The target is the lipopolysaccharide export system protein LptC from Marinicella: MIDSARIKQLLLFGLLAVLSYAVFEKYFNDDSIQQFEPFTKGYALSGVTIQSTDETGQIVTTINSPAVTHYADSEKTVIQMPIIKLHEAEGDWVFTSDIGEINPQQTEIYFPNQVVIDLQGVEQESDEINIVTEQLTVDVSKKTGTTPALLTMSQVDSVIKGLGAVVSFQQHEIHMLREMYAEFKD

The starting design is this 65-residue minibinder: MKLKKIKIKKLMKIIKKIKKKFGSGYKMYMEVEDDILYVKLKNDDEDITIRINLDDDDIEIEVED

Predicted starting complex, target first:
């Protein structure tokens, strides 16, 4: 025989179970937490110098930055205020910008904003080249840059402009996607 | 129409040679077609079209009529 005391105990434990579930659901199923969905940082470095070498141990790329952040979820690396040098036999290509982005495979550097590119260390100062563009993607191994945006290339007394270009920094070649125009500097 | 790759040094030599022949008073509008660089030289008074064969090692400026 189940007496009234047993029934009351069953109701009491049932009520406690319901209350515990309700309390649990309230604290663990609360949709009132307002959280944006940020990139999750993996690590951040300050005062960074990165050098890459070829198969002979010769330095072919130098990256300097005051701050580098690697994001674990996207696996992207963001480089603040980058100074990037591609070391070539005929001179160094120096890239400067406010931000650079390295893809997860570490094969490309993207400059979403303005990037200034200088060819330095050439034999004659009149052979120095300045390039200003934006939305530039650099393939690090091929040493090519591609942009859909306006590219302005300058030497001591001339300026060349084109909308969209591919530049080979290794071959010293340019491939304009559309018309280009030039004018002389004063 | 194929876009032509141009050595930057050659392109700059072409620009310098145009300056030597025509002076520095022009804006230049350039287009590449079939290994030919077409350059339109414009100022307030003149509109000159020249062409340069990019396959040649020498830079020879041909004025179009």
């Amino acid at each position: 025989m189940i007496d009234s005391a047993r029934i009351k105990q069953l109701l009491l434990f049932g009520l406690l179970a319901v209350l515990s579930y309700a309390v649990f659901e309230k604290y663990f199923n609360d949709d009132s937490i307002q959280q944006f969905e940020p990139f999750t940082k993996g690590y951040a470095l300050s005062g960074v110098t990165i050098q890459s070498t070829d198969e002979t141990g010769q330095i072919v790329t130098t990256i300097n930055s005051p701050a580098v952040t690697h994001y674990a979820d996207s696996e992207k690396t963001v480089i603040q205020m980058p100074i990037i040098k591609l070391h070539e036999a005929e001179g160094d290509w120096v890239f400067t910008s406010d931000i650079g982005e390295i893809n997860p495979q570490q094969t490309e550097i993207y400059f979403p904003n303005q990037v200034v590119i200088d060819l330095q260390g050439v034999e004659q100062e009149s052979d120095e080249i300045n390039i200003v563009t934006e939305q530039l993607t650099v393939d690090v191994s091929k040493k090519t840059g591609t942009t859909p945006a306006l590219l302005t290339m300058s030497q001591v007394d001339s300026v060349i402009k084109g909308l969209g270009a591919v530049v080979s920094f290794q071959q010293h070649e340019i491939h304009m996607l559309r018309e280009m125009y030039a004018e002389f500097k004063d | 129409m194929k876009l032509k790759k141009i050595k930057i040094k050659k392109l700059m030599k072409i620009i310098k040679k145009i300056k030597k022949k025509f002076g520095s008073g022009y804006k230049m509008y350039m287009e590449v077609e079939d290994d030919i660089l077409y350059v339109k030289l414009k100022n307030d008074d003149e509109d000159i079209t020249i062409r340069i064969n990019l396959d040649d090692d020498d830079i020879e400026i041909e004025v179009e009529d």

The site lies mostly on the target's strands, where I129, M153, I160, I174, M180, A182 and F184 offer a greasy surface, with the acidic D157, E173, E179 and E183 nearby. The binder lays its first helix on this surface and pairs backbones with the target through its N-terminal loop and first strand. All structures and binding outcomes here are predictions from computer models, not measurements.

Should the pair K7Q and K19V be avoided? The binder's loop residue K7 forms a salt bridge with the target's E173 and hydrogen-bonds to the backbone of Q171. K19, in the binder's helix, bridges to D157 and rests against F184.

Yes, predicted binding drops. The mutant has no reliable modeled position on the target, so its contacts are unknown. Removing two positive charges beside acidic residues is a plausible cause, though the edits can't be judged separately.

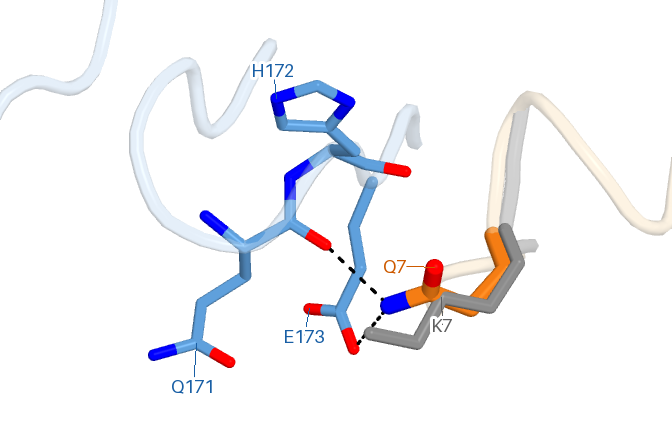
K7Q beside the target's Q171, H172 and E173, with the old side chain gray, the new one orange and target residues blue. These views use one predicted model apiece and draw its polar contacts as dashes; the text counts only contacts that most of the models share.

What does G23Y do to affinity? The binder's G23, in the loop after the helix, only grazes the target's F184.

Predicted affinity decreases, and again the model can't place the binder with confidence. Glycine allows backbone angles that tyrosine resists, and this loop may need them.

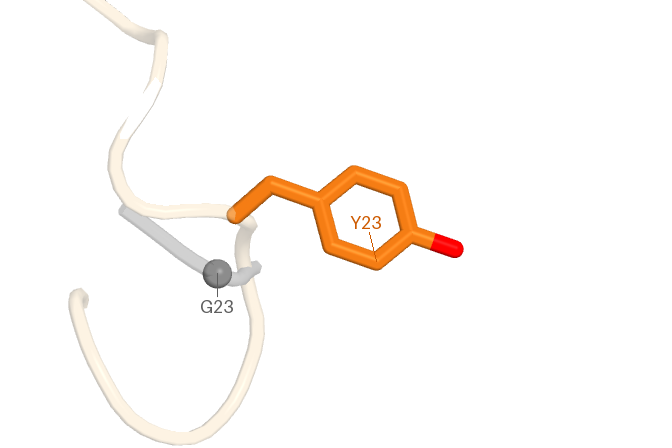
G23Y, with no target residue near enough to draw.

Is K4D expected to increase affinity? K4, in the binder's N-terminal loop, just brushes the target's I174 and H175.

Yes, an increase is expected. D4 makes a hydrogen bond with H175 that involves the backbone, which may steady the end of the loop. The K4D mutant becomes the best design so far.

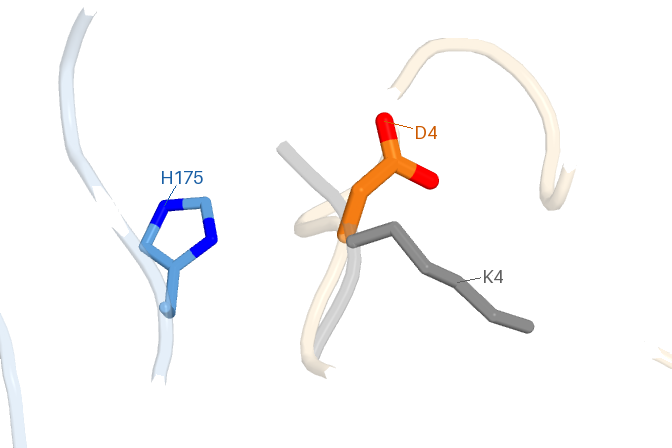
K4D and the target's H175.

Does I6V weaken or strengthen the grip? In the same loop, I6 shares a backbone hydrogen bond with the target's I174 and also packs against it.

It weakens the predicted grip. V6 keeps the bond but loses the packing, probably because valine is one carbon smaller. I6 stays.

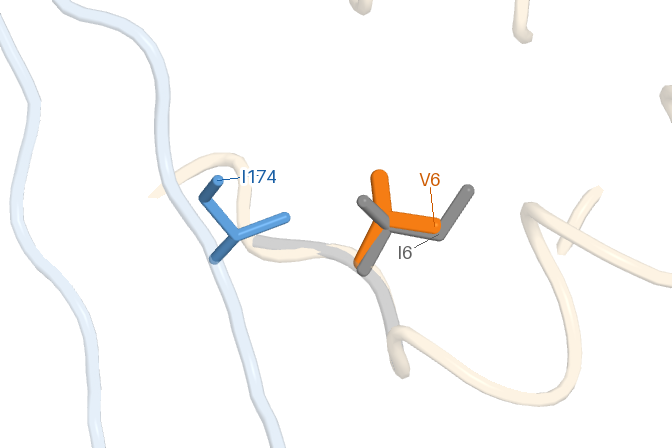
I6V and the target's I174.

With D4E and K27R, does the binder hold on as well as before? D4 has its bond to H175, while K27, on the binder's first strand, lightly touches the target's A182 and E183.

No, it is predicted to hold on less well. The longer E4 loses the hydrogen bond, and R27 finds no lasting partner. Elsewhere, the binder's M28 loses touch with E183, while I15 gains A182. Either edit could be responsible, and neither is kept.

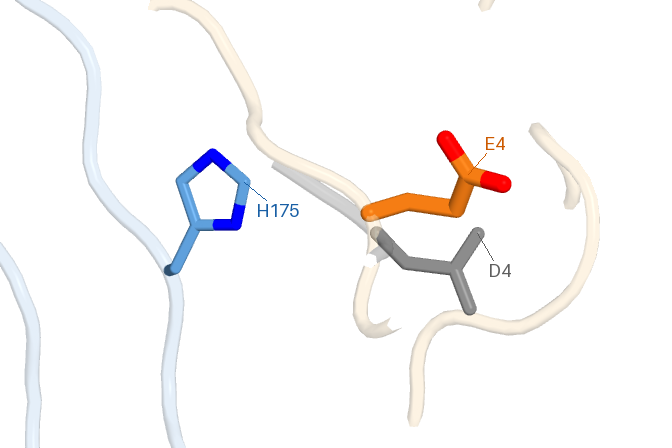
D4E and the target's H175.

Should D4E be avoided when it comes with Y29F? D4 again starts out bonded to H175, and the binder's strand residue Y29 lies against the target's Y181.

Not necessarily; the pair is roughly neutral in the prediction and isn't adopted. E4 again loses the bond, while F29 touches both Y181 and E179, so the hydroxyl looks dispensable. This casts suspicion on K27R in the previous mutant, unless F29 is making up for a cost of E4.

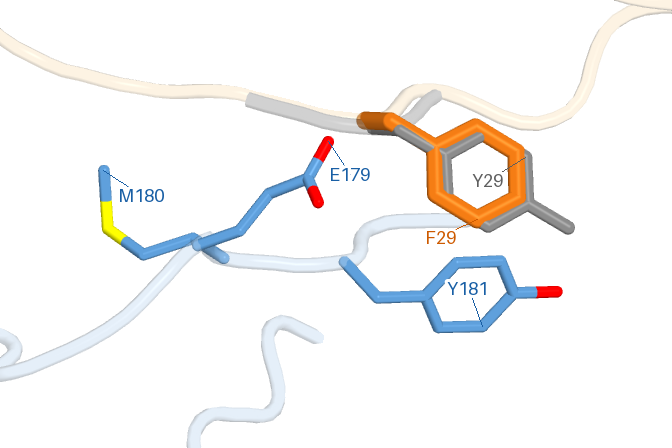
Y29F with the target's E179, M180 and Y181.

How do M12Y and M28L affect affinity? M12, in the binder's helix, touches the target's M153, Q155 and I160. M28, on the strand, pairs backbones with A182 and contacts A182, E183 and F184.

Predicted affinity increases. Y12 keeps methionine's partners, adds S158 and hydrogen-bonds to the backbone of M153. L28 keeps the backbone pairing and the packing on A182 and F184, while E183 now forms a salt bridge with the binder's K27. The ring may fill its patch more fully, but the credit belongs to the pair. Both edits join K4D in the best design so far.

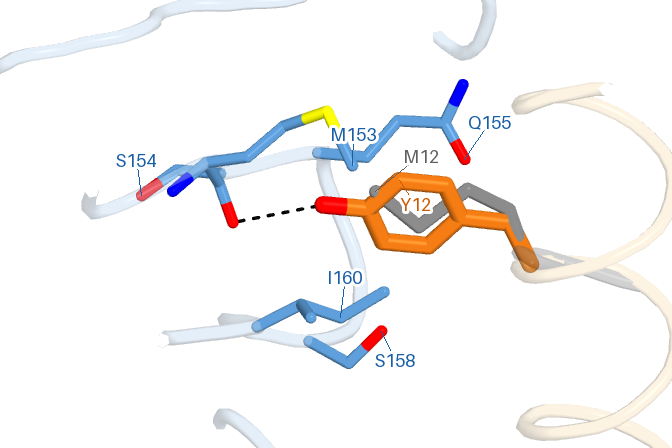
M12Y among the target's M153, S154, Q155, S158 and I160.

Are K5P and G23Y together expected to increase affinity? The binder's loop residue K5 now leans on the target's E173, and G23 still skims F184.

No; a large decrease is expected, with no trustworthy modeled arrangement. G23Y has already fared poorly alone. Proline may add to the trouble by constraining the backbone next to I6, which pairs with the target.

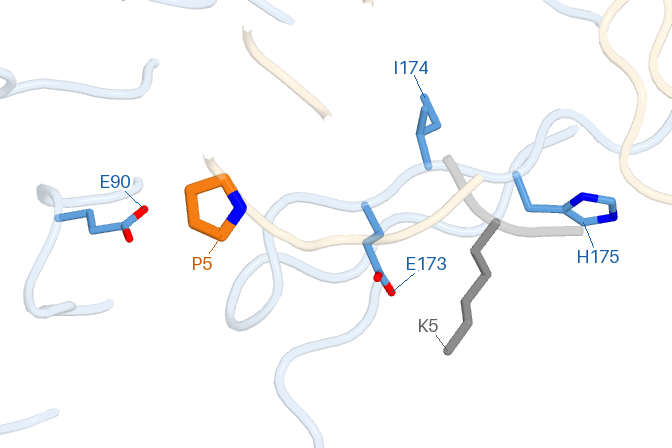
K5P, overlaid on the earlier design's pose, near the target's E90, E173, I174 and H175.

Do Y12F and I15L loosen or tighten the grip? Y12 has its bond to M153 and touches M153, Q155, S158 and I160. One helical turn along, I15 contacts the target's I160, A182 and F184.

They tighten it in the model. F12 gives up the hydrogen bond and S158 but picks up S154. L15 keeps I160 and A182 and lets go of F184, and the binder's K19 regains its salt bridge to D157. Tyrosine's bond is evidently not essential. Leucine suits helices better than isoleucine, which may help, though neither edit is tested alone. Both are carried into the best design so far.

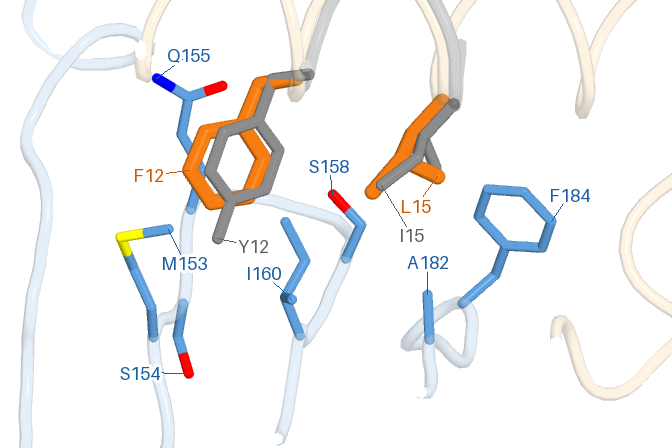
Y12F and I15L with the target's M153, S154, Q155, S158, I160, A182 and F184.

Does a K19R and M30L mutant hold the target as well as before? K19 contacts D157 and F184, while the binder's strand residue M30 pairs backbones with M180 and packs against M180 and A182.

Yes, about as well by prediction, so nothing is adopted. R19 stays on F184, swaps the D157 salt bridge for one with D186, and bonds to the backbones of D157 and K185. L30 keeps methionine's contacts and adds Y181. Both edits preserve the side chain's character, which may be why little changes.

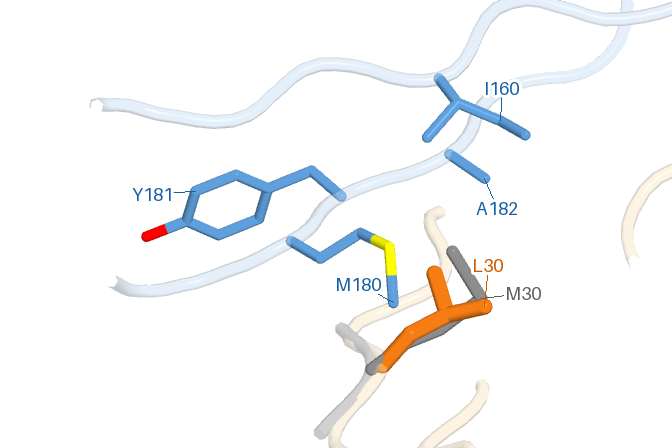
M30L with the target's I160, M180, Y181 and A182.

Should K7M with K27Y be avoided? These binder lysines form salt bridges with the target's E173 and E183 respectively, and K7 also bonds to Q171.

Not necessarily; predicted binding is about level, and the lysines stay. M7 makes no lasting contact, but Y27 lies against Y181 and E183. The binder's F12 also gains I129, and M30 gains I160. Either the new packing offsets the lost bridges, or those bridges contribute little.

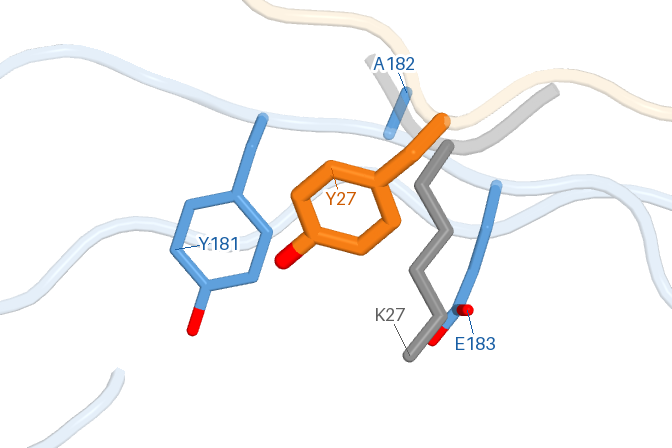
K27Y with the target's Y181, A182 and E183.

What is the effect of L15F and K27H on affinity? The binder's L15 sits on I160 and A182, and K27 bridges to E183.

Predicted affinity falls sharply. F15 touches the same two residues, H27 hardly reaches the target, and the salt bridges from positions 27 and 19 both disappear. Since the K27 bridge was just lost without net harm, one possibility is that the bulky F15 nudges the helix out of place. The pair leaves that unproven.

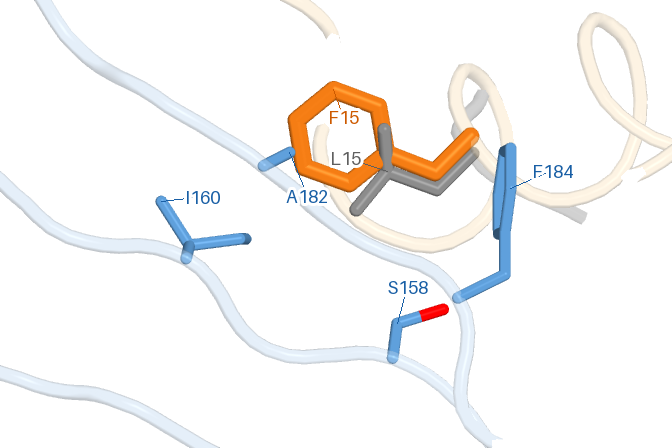
L15F with the target's S158, I160, A182 and F184.

Are K16R and K19R expected to raise affinity? K16, in the binder's helix, has no regular partner on the target, while K19 meets D157 and F184.

No; essentially no change is expected, and neither is kept. R16 hydrogen-bonds to Q155. R19 stays on F184 and bonds to the backbones of D157 and K185, this time without a salt bridge. Exposed polar bonds compete with water, which may explain why they bring no gain.

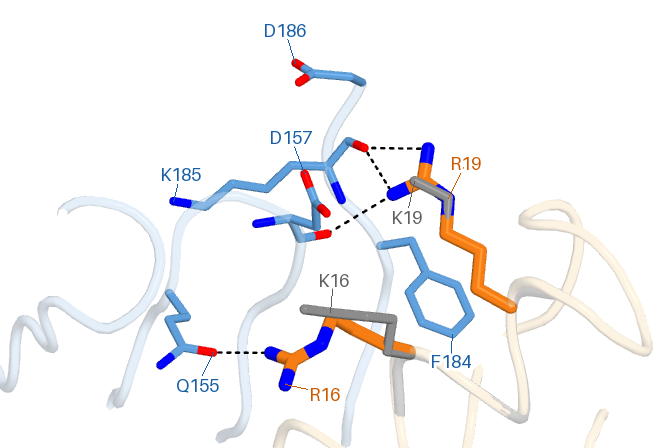
K16R and K19R with the target's Q155, D157, F184, K185 and D186.

Does K19Y weaken or strengthen the grip? It replaces the binder lysine that bridges to D157 and rests on F184.

It weakens the modeled grip. Y19 still touches F184 but loses the bridge, and the binder's S24 slips off F184. With arginine tolerated and valine part of a poorer mutant, this position seems to want a long, positive side chain that can reach the target's acidic loops.

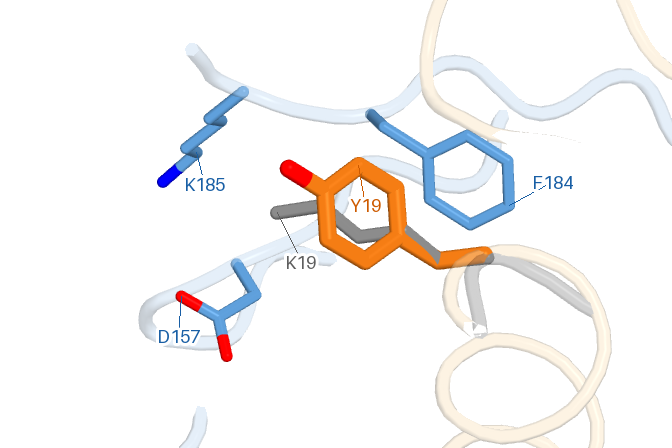
K19Y with the target's D157, F184 and K185.

With K27E and L28F, does the binder still hold on as well? K27 bridges to the target's E183, and L28 pairs backbones with A182 while packing against A182 and F184.

No, it is predicted to hold on far less well. E27 loses E183 and touches Y181 instead, while F28 keeps leucine's contacts. Repulsion between E27 and E183 is a reasonable guess, though crowding by the larger ring could also contribute.

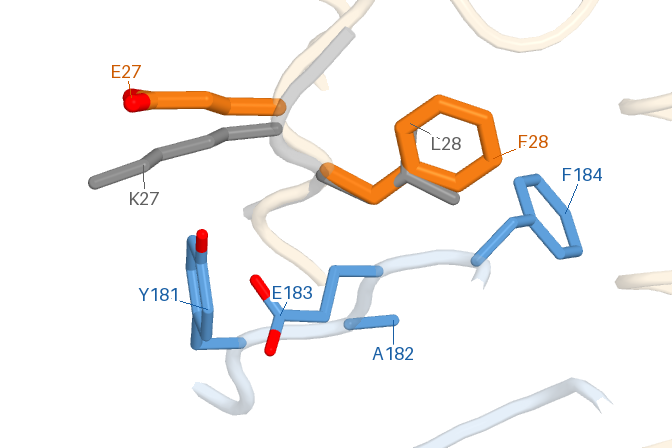
K27E and L28F with the target's Y181, A182, E183 and F184.

The best design overall is the one reached with Y12F and I15L. Relative to the start it carries K4D, M12F, I15L and M28L, and it is predicted to bind far better, with a confidently modeled interface.

Its sequence is: MKLDKIKIKKLFKILKKIKKKFGSGYKLYMEVEDDILYVKLKNDDEDITIRINLDDDDIEIEVED

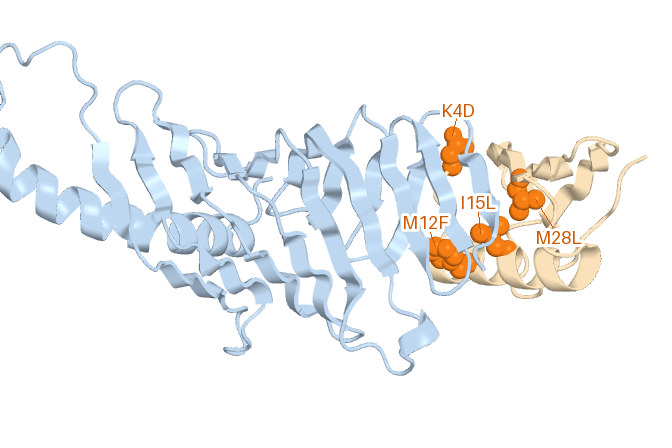
The final complex, with the target pale blue, the binder pale orange and side chains that differ from the start as orange spheres.

The predictions favor a binder that pairs backbones with this target in two places: binder positions 6 and 8 with the target's I174 and H172, and positions 28 and 30 with A182 and M180. Around those bonds they favor hydrophobic side chains of the right size: isoleucine rather than valine at 6, an aromatic ring at 12 over M153 and I160, leucine at 15 and 28, and methionine or leucine at 30. The binder's I8 and L11 also pack into the interface but are never varied.

At the edges, the predictions favor aspartate over lysine at 4, and lysine or arginine at 19. The salt bridges from 7 and 27 look negotiable. They argue against tyrosine at 19 or in place of G23. More tentatively, since these edits appear only in pairs, they discourage proline at 5, valine at 19, phenylalanine at 15 or 28, and glutamate, histidine or arginine at 27.